Engineer: The target is a globin domain-containing protein from Lichtheimia: MSTTSVDLLRRKKFTRTTSSPKQPTDEQIELVRSSWERVSELRQESDSAAISPAHAFGLAFYDALFALEPETRLLFNNIFPQARALTGMISCLTRAPAAVTAATTVQQLQQLGSRHAQYNVHPDHLALVGPAFVSALKQRLGTEYTPDIGDAWLSAHAFAAHHMRIGLVTQLAWDGRGHHSTSATCTIQ

The starting design is a 67-residue minibinder: MNLAVVIAAVALSPLPISAARNYFDRLAKEKGSSGKERKKIRKKGRKVVKELEKDIRSLIKDFLKSA

In silico complex, binder last:
Amino acid sequence: MSTTSVDLLRRKKFTRTTSSPKQPTDEQIELVRSSWERVSELRQESDSAAISPAHAFGLAFYDALFALEPETRLLFNNIFPQARALTGMISCLTRAPAAVTAATTVQQLQQLGSRHAQYNVHPDHLALVGPAFVSALKQRLGTEYTPDIGDAWLSAHAFAAHHMRIGLVTQLAWDGRGHHSTSATCTIQ
Amino acid sequence: MNLAVVIAAVALSPLPISAARNYFDRLAKEKGSSGKERKKIRKKGRKVVKELEKDIRSLIKDFLKSA
């Protein structure tokens, strides 16, 4: 039990890719910004007047995530406020002028993955976020959706997920070596 | 680095944060011998979740300050 994470990594051979995903291009960054602005404005006839279009996107995202992997539903109690908070943060980011260097973001992504590894998040679940986002984009944009929009979001998600997964997997391997709480009962003979 | 990657990182963060919340809910059920002990474990979980959420807000703040 105490070596399960290390044993899984050692025993299981995954198809390795030696290269990281490419960062989104400048054109893709602008597609992400502009498509989000449309998602935030575009009402559907079925929308509740009490919910903004951006918030409705967030609810559609969680529905898509749960459809892709039902086990992820068990992680969430109430997606309503989480969807509002998530889409509010995205809207805040898209309205600010900004650039962040690639080197800083890679380090931050890996540190974020490492700090969040301790609580049984499955690294493969991170790969579902991009596809779930695209599914929600298709639903909310309707005829305004294009494959170029989907590809732009997938490029960003693949890059972020790749580096967060590195942080997660590295931290899980480190914890499996017995760098756990010092209050744990010793199981070493 | 760019706006799109920061947005993606923010969108990825609910999974590990929700996993942490779930972890402490299960821990309370498995290790809490009384209602008082279960509440204590869940209170610790809320603190941990708040710290993880702070990591995401710090990422956003750093991005916005670099603009």

Where does it sit?

Analyst: Its first helix lies along a largely hydrophobic site that includes target Phe76, Leu93, Val129, Phe133 and Met164. Its second reaches target Leu112, Arg115 and Tyr119. Nothing here has been made or assayed; all structures and binding effects are predictions.

Engineer: The first round edits the binder with p.Leu3Lys/p.Ala11Glu/p.Ser18Asp. What happens?

Analyst: Predicted affinity is lower, with no reliable pose. In the parent sequence, Leu3 meets target Arg33 and Leu93, Ala11 meets Phe133, and Ser18 meets Leu75 and Phe76. Charges probably suit these mostly oily surroundings poorly.

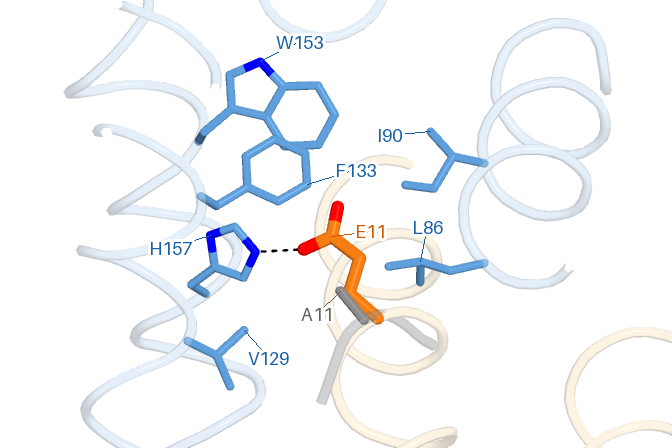
Edit p.Ala11Glu near target Phe133 and Trp153, with the old side chain gray, the new one orange and target residues blue. In every panel, a dashed line is a polar contact in that particular model; the discussion ignores those that don't recur across predictions.

Engineer: And p.Phe63Ser/p.Ser66Asn/p.Ala67Asn?

Analyst: The calculation strongly disfavors it and finds no dependable placement. Binder positions 66 and 67 only graze the target, so the likelier cost is removing the Phe63 ring from target Leu93 and Val100.

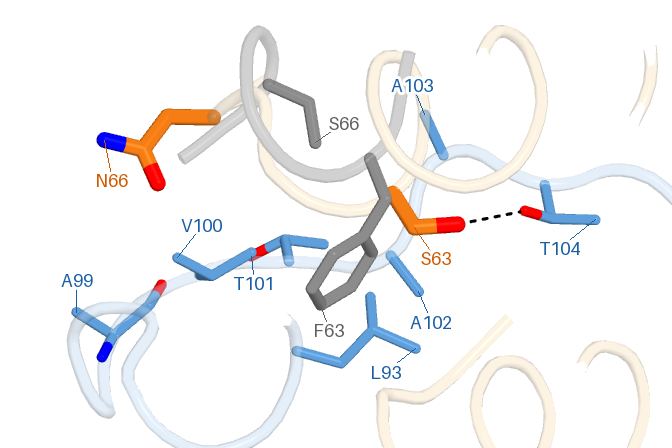
Edits p.Phe63Ser/p.Ser66Asn with target Leu93 and Val100.

Engineer: What about p.Ala9Lys/p.Leu12Met/p.Leu15Asn/p.Leu59Phe?

Analyst: It is computed to be unfavorable, and the pose is uncertain. Binder Leu15 normally rests on target Phe76, His125 and Leu126. Polar asparagine there, or lysine beside target Leu109 and Met164, could be costly.

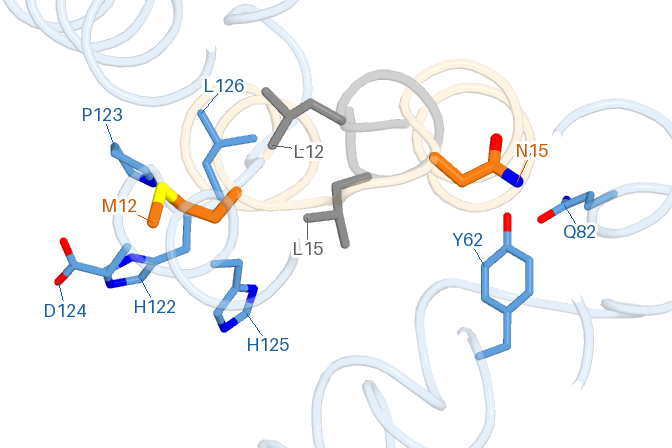
Edits p.Leu12Met/p.Leu15Asn laid onto the parent's pose, with target His125 and Leu126.

Engineer: How does p.Ala4Leu/p.Leu15Gln/p.Asp55Gln fare?

Analyst: Predicted affinity is much lower, without a trustworthy pose. Leucine may crowd the space binder Ala4 occupies against target Pro24, Ile29 and Val32. Position 15 again turns polar, and Gln55 lacks the charge for Asp55's salt bridge to target Arg115.

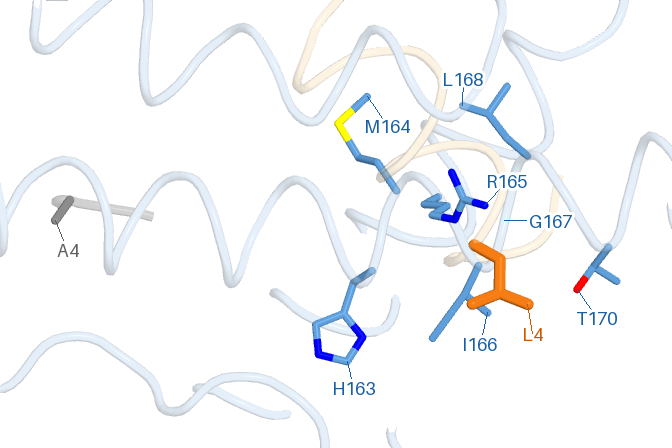
Edit p.Ala4Leu laid onto the parent's pose, with target His163 and Met164.

Engineer: Next is p.Met1Val/p.Asn2Trp/p.Val5Trp/p.Ala11Phe.

Analyst: That is strongly disfavored by the calculation, with no settled pose. Large rings replace smaller binder side chains facing target Ile29, Phe159 and Phe133, and may simply not fit.

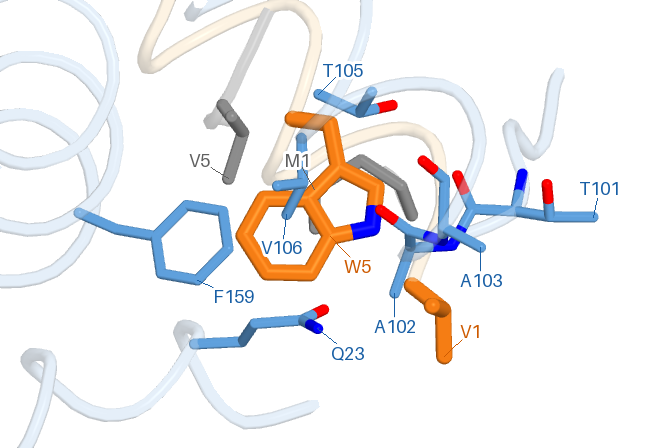
Edits p.Met1Val/p.Val5Trp laid onto the parent's pose, with target Thr105 and Phe159.

Engineer: What of p.Asn2His/p.Leu12Ile/p.Val48Ile?

Analyst: Predicted affinity falls sharply, and placement is uncertain. Binder Asn2 meets target Ile29, Leu12 sits among Leu126, Val129 and Met164, and Val48 meets Tyr119. Those contacts do not explain so large a loss from modest substitutions.

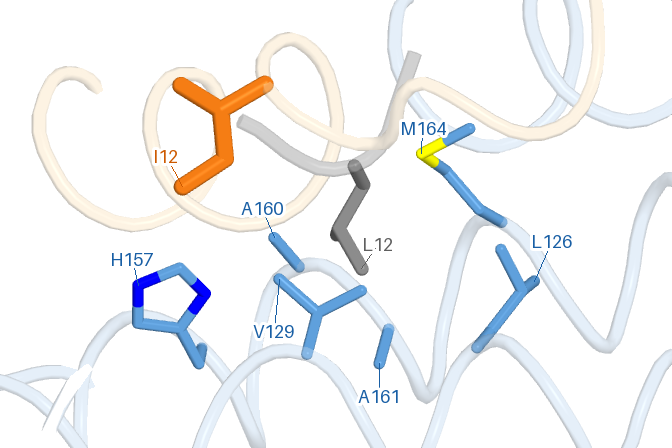
Edit p.Leu12Ile laid onto the parent's pose, with target Leu126, Val129 and Met164.

Engineer: And p.Ile7Leu/p.Ala11Gly/p.Leu59Ile?

Analyst: It is computed to be very unfavorable, again with no reliable pose. Leucine reshapes the side chain lying against target Ile90, Leu93 and Trp153. Glycine removes the methyl group facing target Phe133 and may loosen the binder's helix.

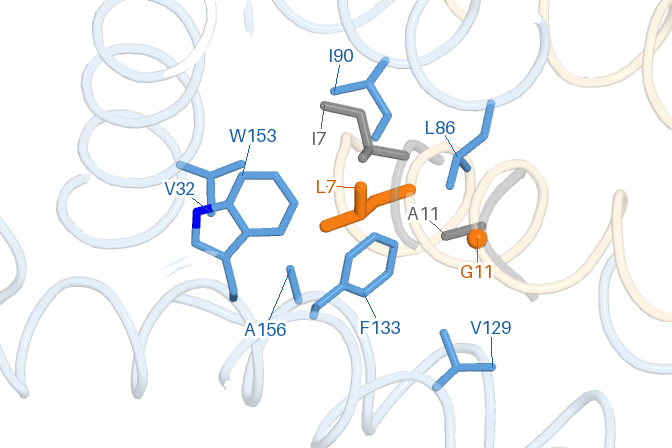
Edits p.Ile7Leu/p.Ala11Gly with target Ile90, Phe133 and Trp153.

Engineer: What does p.Leu12Ile/p.Leu15Met/p.Asp55Glu do?

Analyst: The calculation disfavors it heavily and cannot place it with confidence. Hydrophobicity and charge are preserved, so shape or reach may matter, perhaps against target Phe76 or Arg115. No single edit can be blamed.

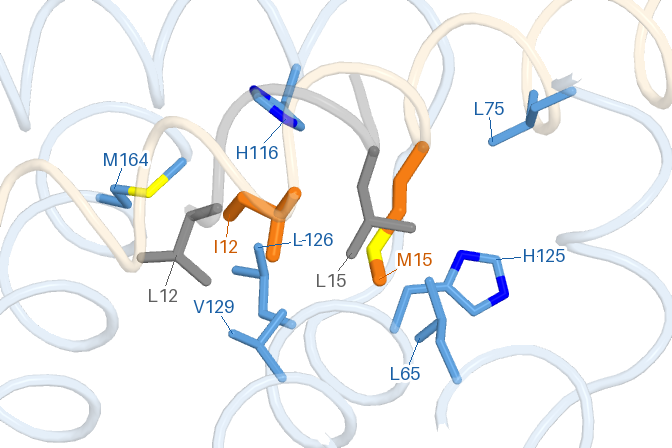
Edits p.Leu12Ile/p.Leu15Met with target Leu126, Val129 and Met164.

Engineer: How about p.Met1Ala/p.Asn2Met/p.Ala11Tyr/p.Asp55Gln?

Analyst: Predicted affinity is far lower, and the pose is unresolved. Binder Met1 loses its reach toward target Ala102 and Thr105. A ring at 11 and a neutral residue at 55 also recur, plausibly crowding target Phe133 and leaving Arg115 unpaired.

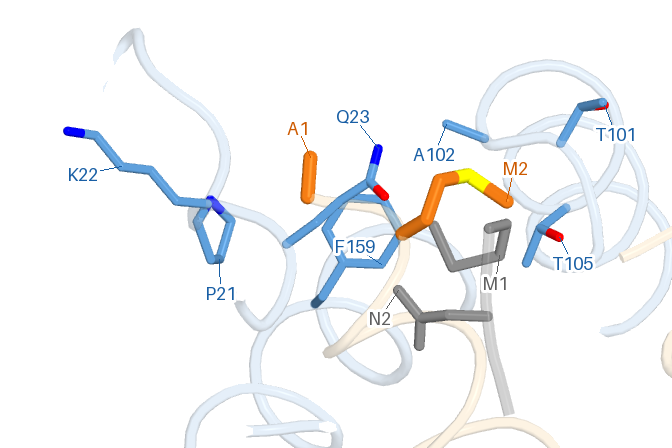
Edits p.Met1Ala/p.Asn2Met laid onto the parent's pose, with target Gln23, Ala102 and Thr105.

Engineer: Then p.Leu3His/p.Leu15Val/p.Ile60Met?

Analyst: This is computed to be unfavorable, with no convincing pose. Binder Leu3 and Ile60 both touch target Leu93, which may be less well covered by their replacements. Valine may fall short of target Phe76.

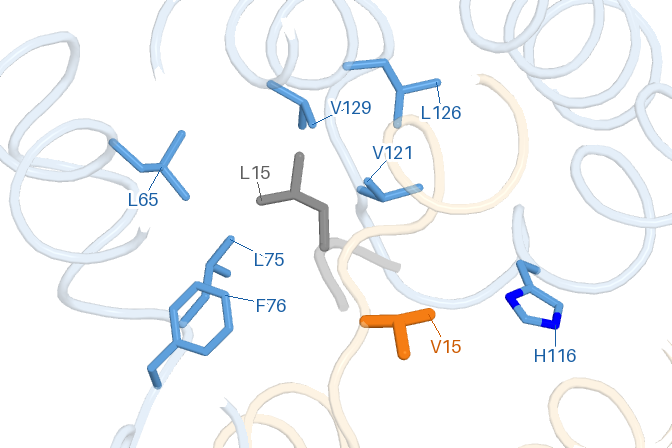
Edit p.Leu15Val laid onto the parent's pose, with target Phe76 and Leu126.

Engineer: What about p.Val5Ile/p.Tyr23Phe/p.Leu52Met?

Analyst: It is strongly disfavored by the calculation, leaving no dependable pose. Binder Val5 faces target Pro24 and Phe159, while Tyr23 and Leu52 both meet Tyr119. The changes are conservative, and the contacts leave the loss unexplained.

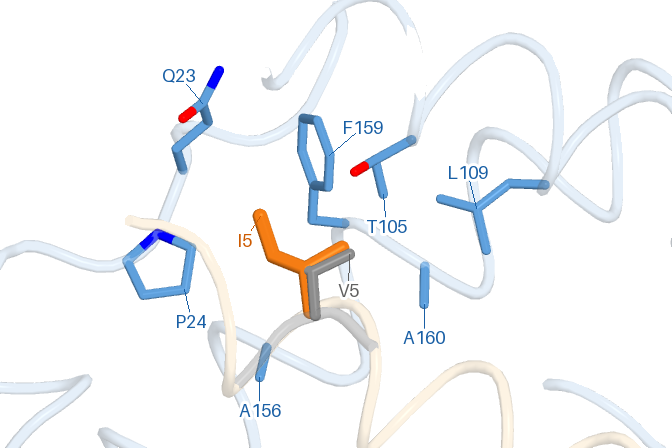
Edit p.Val5Ile with target Pro24 and Phe159.

Engineer: And p.Leu3Ile/p.Val5Thr/p.Pro16Leu?

Analyst: Predicted affinity is higher, so this becomes the parent sequence. Binder Leu16 keeps proline's contact with target His116 and adds Val121 and Met164. Ile3 adds target Thr94, Thr5 keeps Phe159 but leaves Pro24, and Asn2 gains a hydrogen bond to Gln23. Replacing proline may also steady the helix, though credit cannot be divided.

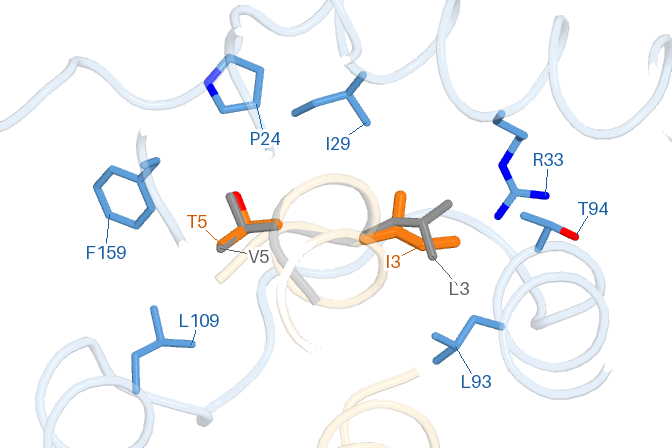
Edits p.Leu3Ile/p.Val5Thr with target Leu93, Thr94 and Phe159.

Engineer: What does p.Leu12Ile/p.Ser13Ala/p.Pro14Leu/p.Ala20Glu bring?

Analyst: The calculation favors it, and it is carried forward. Binder Glu20 hydrogen-bonds to target His116 and adds packing there and on Val121. Position 14 trades target Phe76 for Leu86, Ile12 adds His157, and Ala13 only brushes the surface. Some contacts lapse, including binder Leu16 with target Met164. Alanine and leucine both suit helices, which may help. Ile12 also appears in two disfavored variants, so its own effect is unclear.

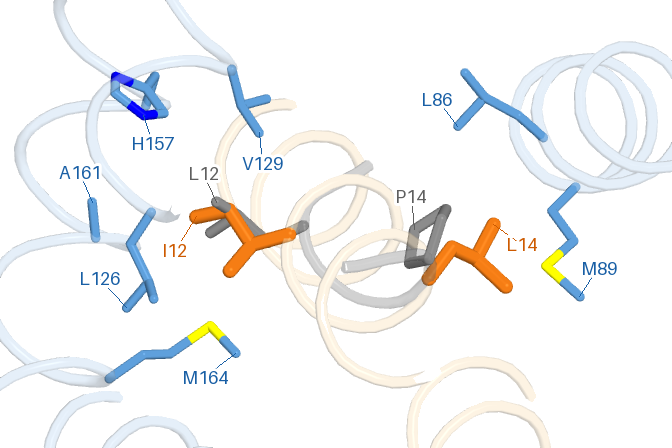
Edits p.Leu12Ile/p.Pro14Leu with target Leu86, Val129 and His157.

Engineer: How does p.Ala19Ile/p.Asp25Ile/p.Leu59Phe fare?

Analyst: It is computed to be favorable and becomes the parent sequence. Binder Ile19 extends beyond target Leu75 to Phe76, Val121 and His125, which Leu15 releases. Ile25 just grazes target Asn77. Where Leu59 skims target Leu112, Phe59 lies against it and Thr104, Gln108 and Leu109. The larger hydrophobic side chains probably fill spare room, although Phe59 does not rescue the third round's variant.

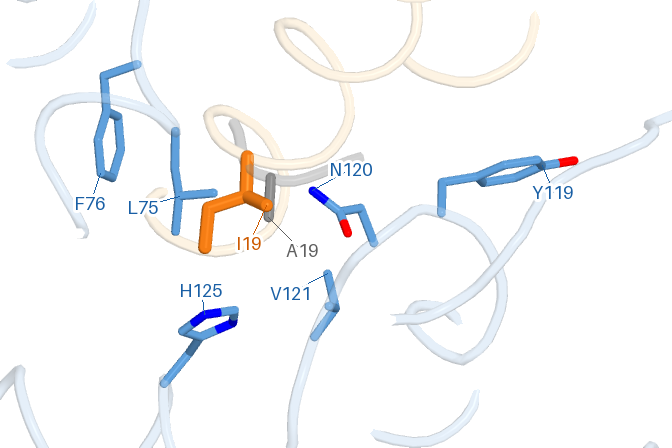
Edit p.Ala19Ile with target Leu75, Phe76, Val121 and His125.

Engineer: And p.Tyr23His/p.Phe59Val/p.Ala67His?

Analyst: Predicted affinity is essentially unchanged, so the parent sequence stays. Binder His23 retains target Tyr119 and Asn120, while Val59 keeps only Leu112. His67 settles on target Ala99, and Leu15 gains Leu65 and Leu128. Either gains offset losses or the Phe59 ring contributes less than its contacts suggest.

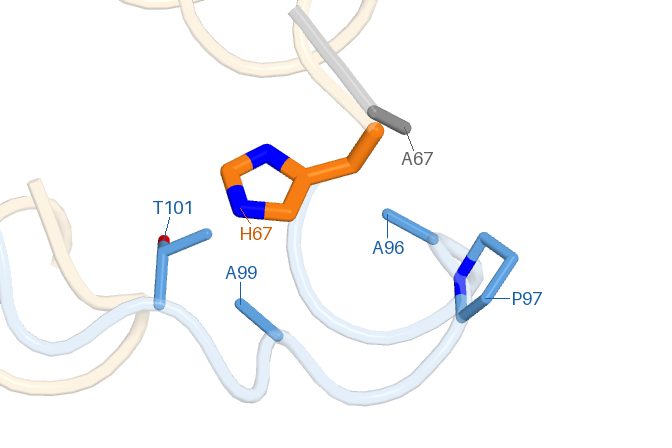
Edit p.Ala67His, with the old binder laid onto the new pose, near target Pro97 and Ala99.

Engineer: What about p.Met1Lys/p.Ile7Trp/p.Tyr23Ile?

Analyst: Predicted affinity is much lower, with no credible pose. Tryptophan may overfill binder Ile7's space against target Ile90, Leu93 and Trp153. Lysine brings charge near target Leu109, and Ile23 removes the ring against Tyr119.

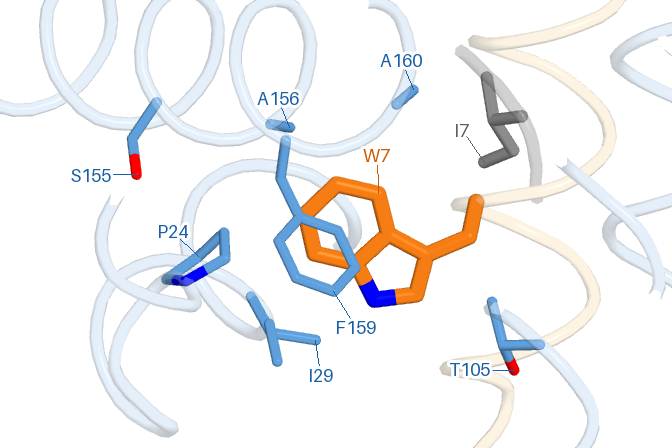
Edit p.Ile7Trp with target Pro24, Ile29 and Phe159.

Engineer: Which design comes out best?

Analyst: The one from round fourteen, which also carries the edits of rounds twelve and thirteen. Its modelled interface is confident, and its predicted affinity is far higher than the start's: MNIATVIAAVAIALLLISIERNYFIRLAKEKGSSGKERKKIRKKGRKVVKELEKDIRSFIKDFLKSA

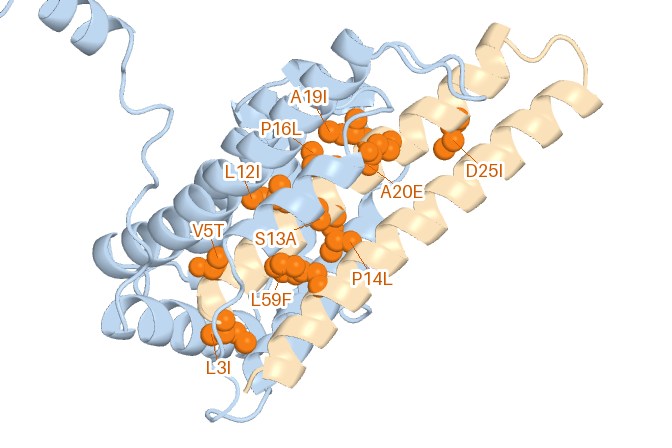
The final complex, with the target pale blue, the binder pale orange and side chains that differ from the start as orange spheres.

Engineer: So what does this target want?

Analyst: The predictions favor a first helix with closely fitted hydrophobic side chains. On the binder, that means alanine at 4 and 11, isoleucine at 7, leucine or isoleucine at 3 and 12, and leucine at 15. Favored designs also replace prolines 14 and 16 with leucine and place isoleucine at 19. Polar partners are Glu20 for target His116 and Asp55 for target Arg115. The binder keeps a ring at 23 against target Tyr119, with hydrophobic support from positions 59, 60 and 63.

The predictions argue against charge at 3 or 11, bulky rings at 5, 7 or 11, replacing Leu15 or Asp55, and stripping Phe63. Every edit comes in a group, so these remain inferences about individual positions.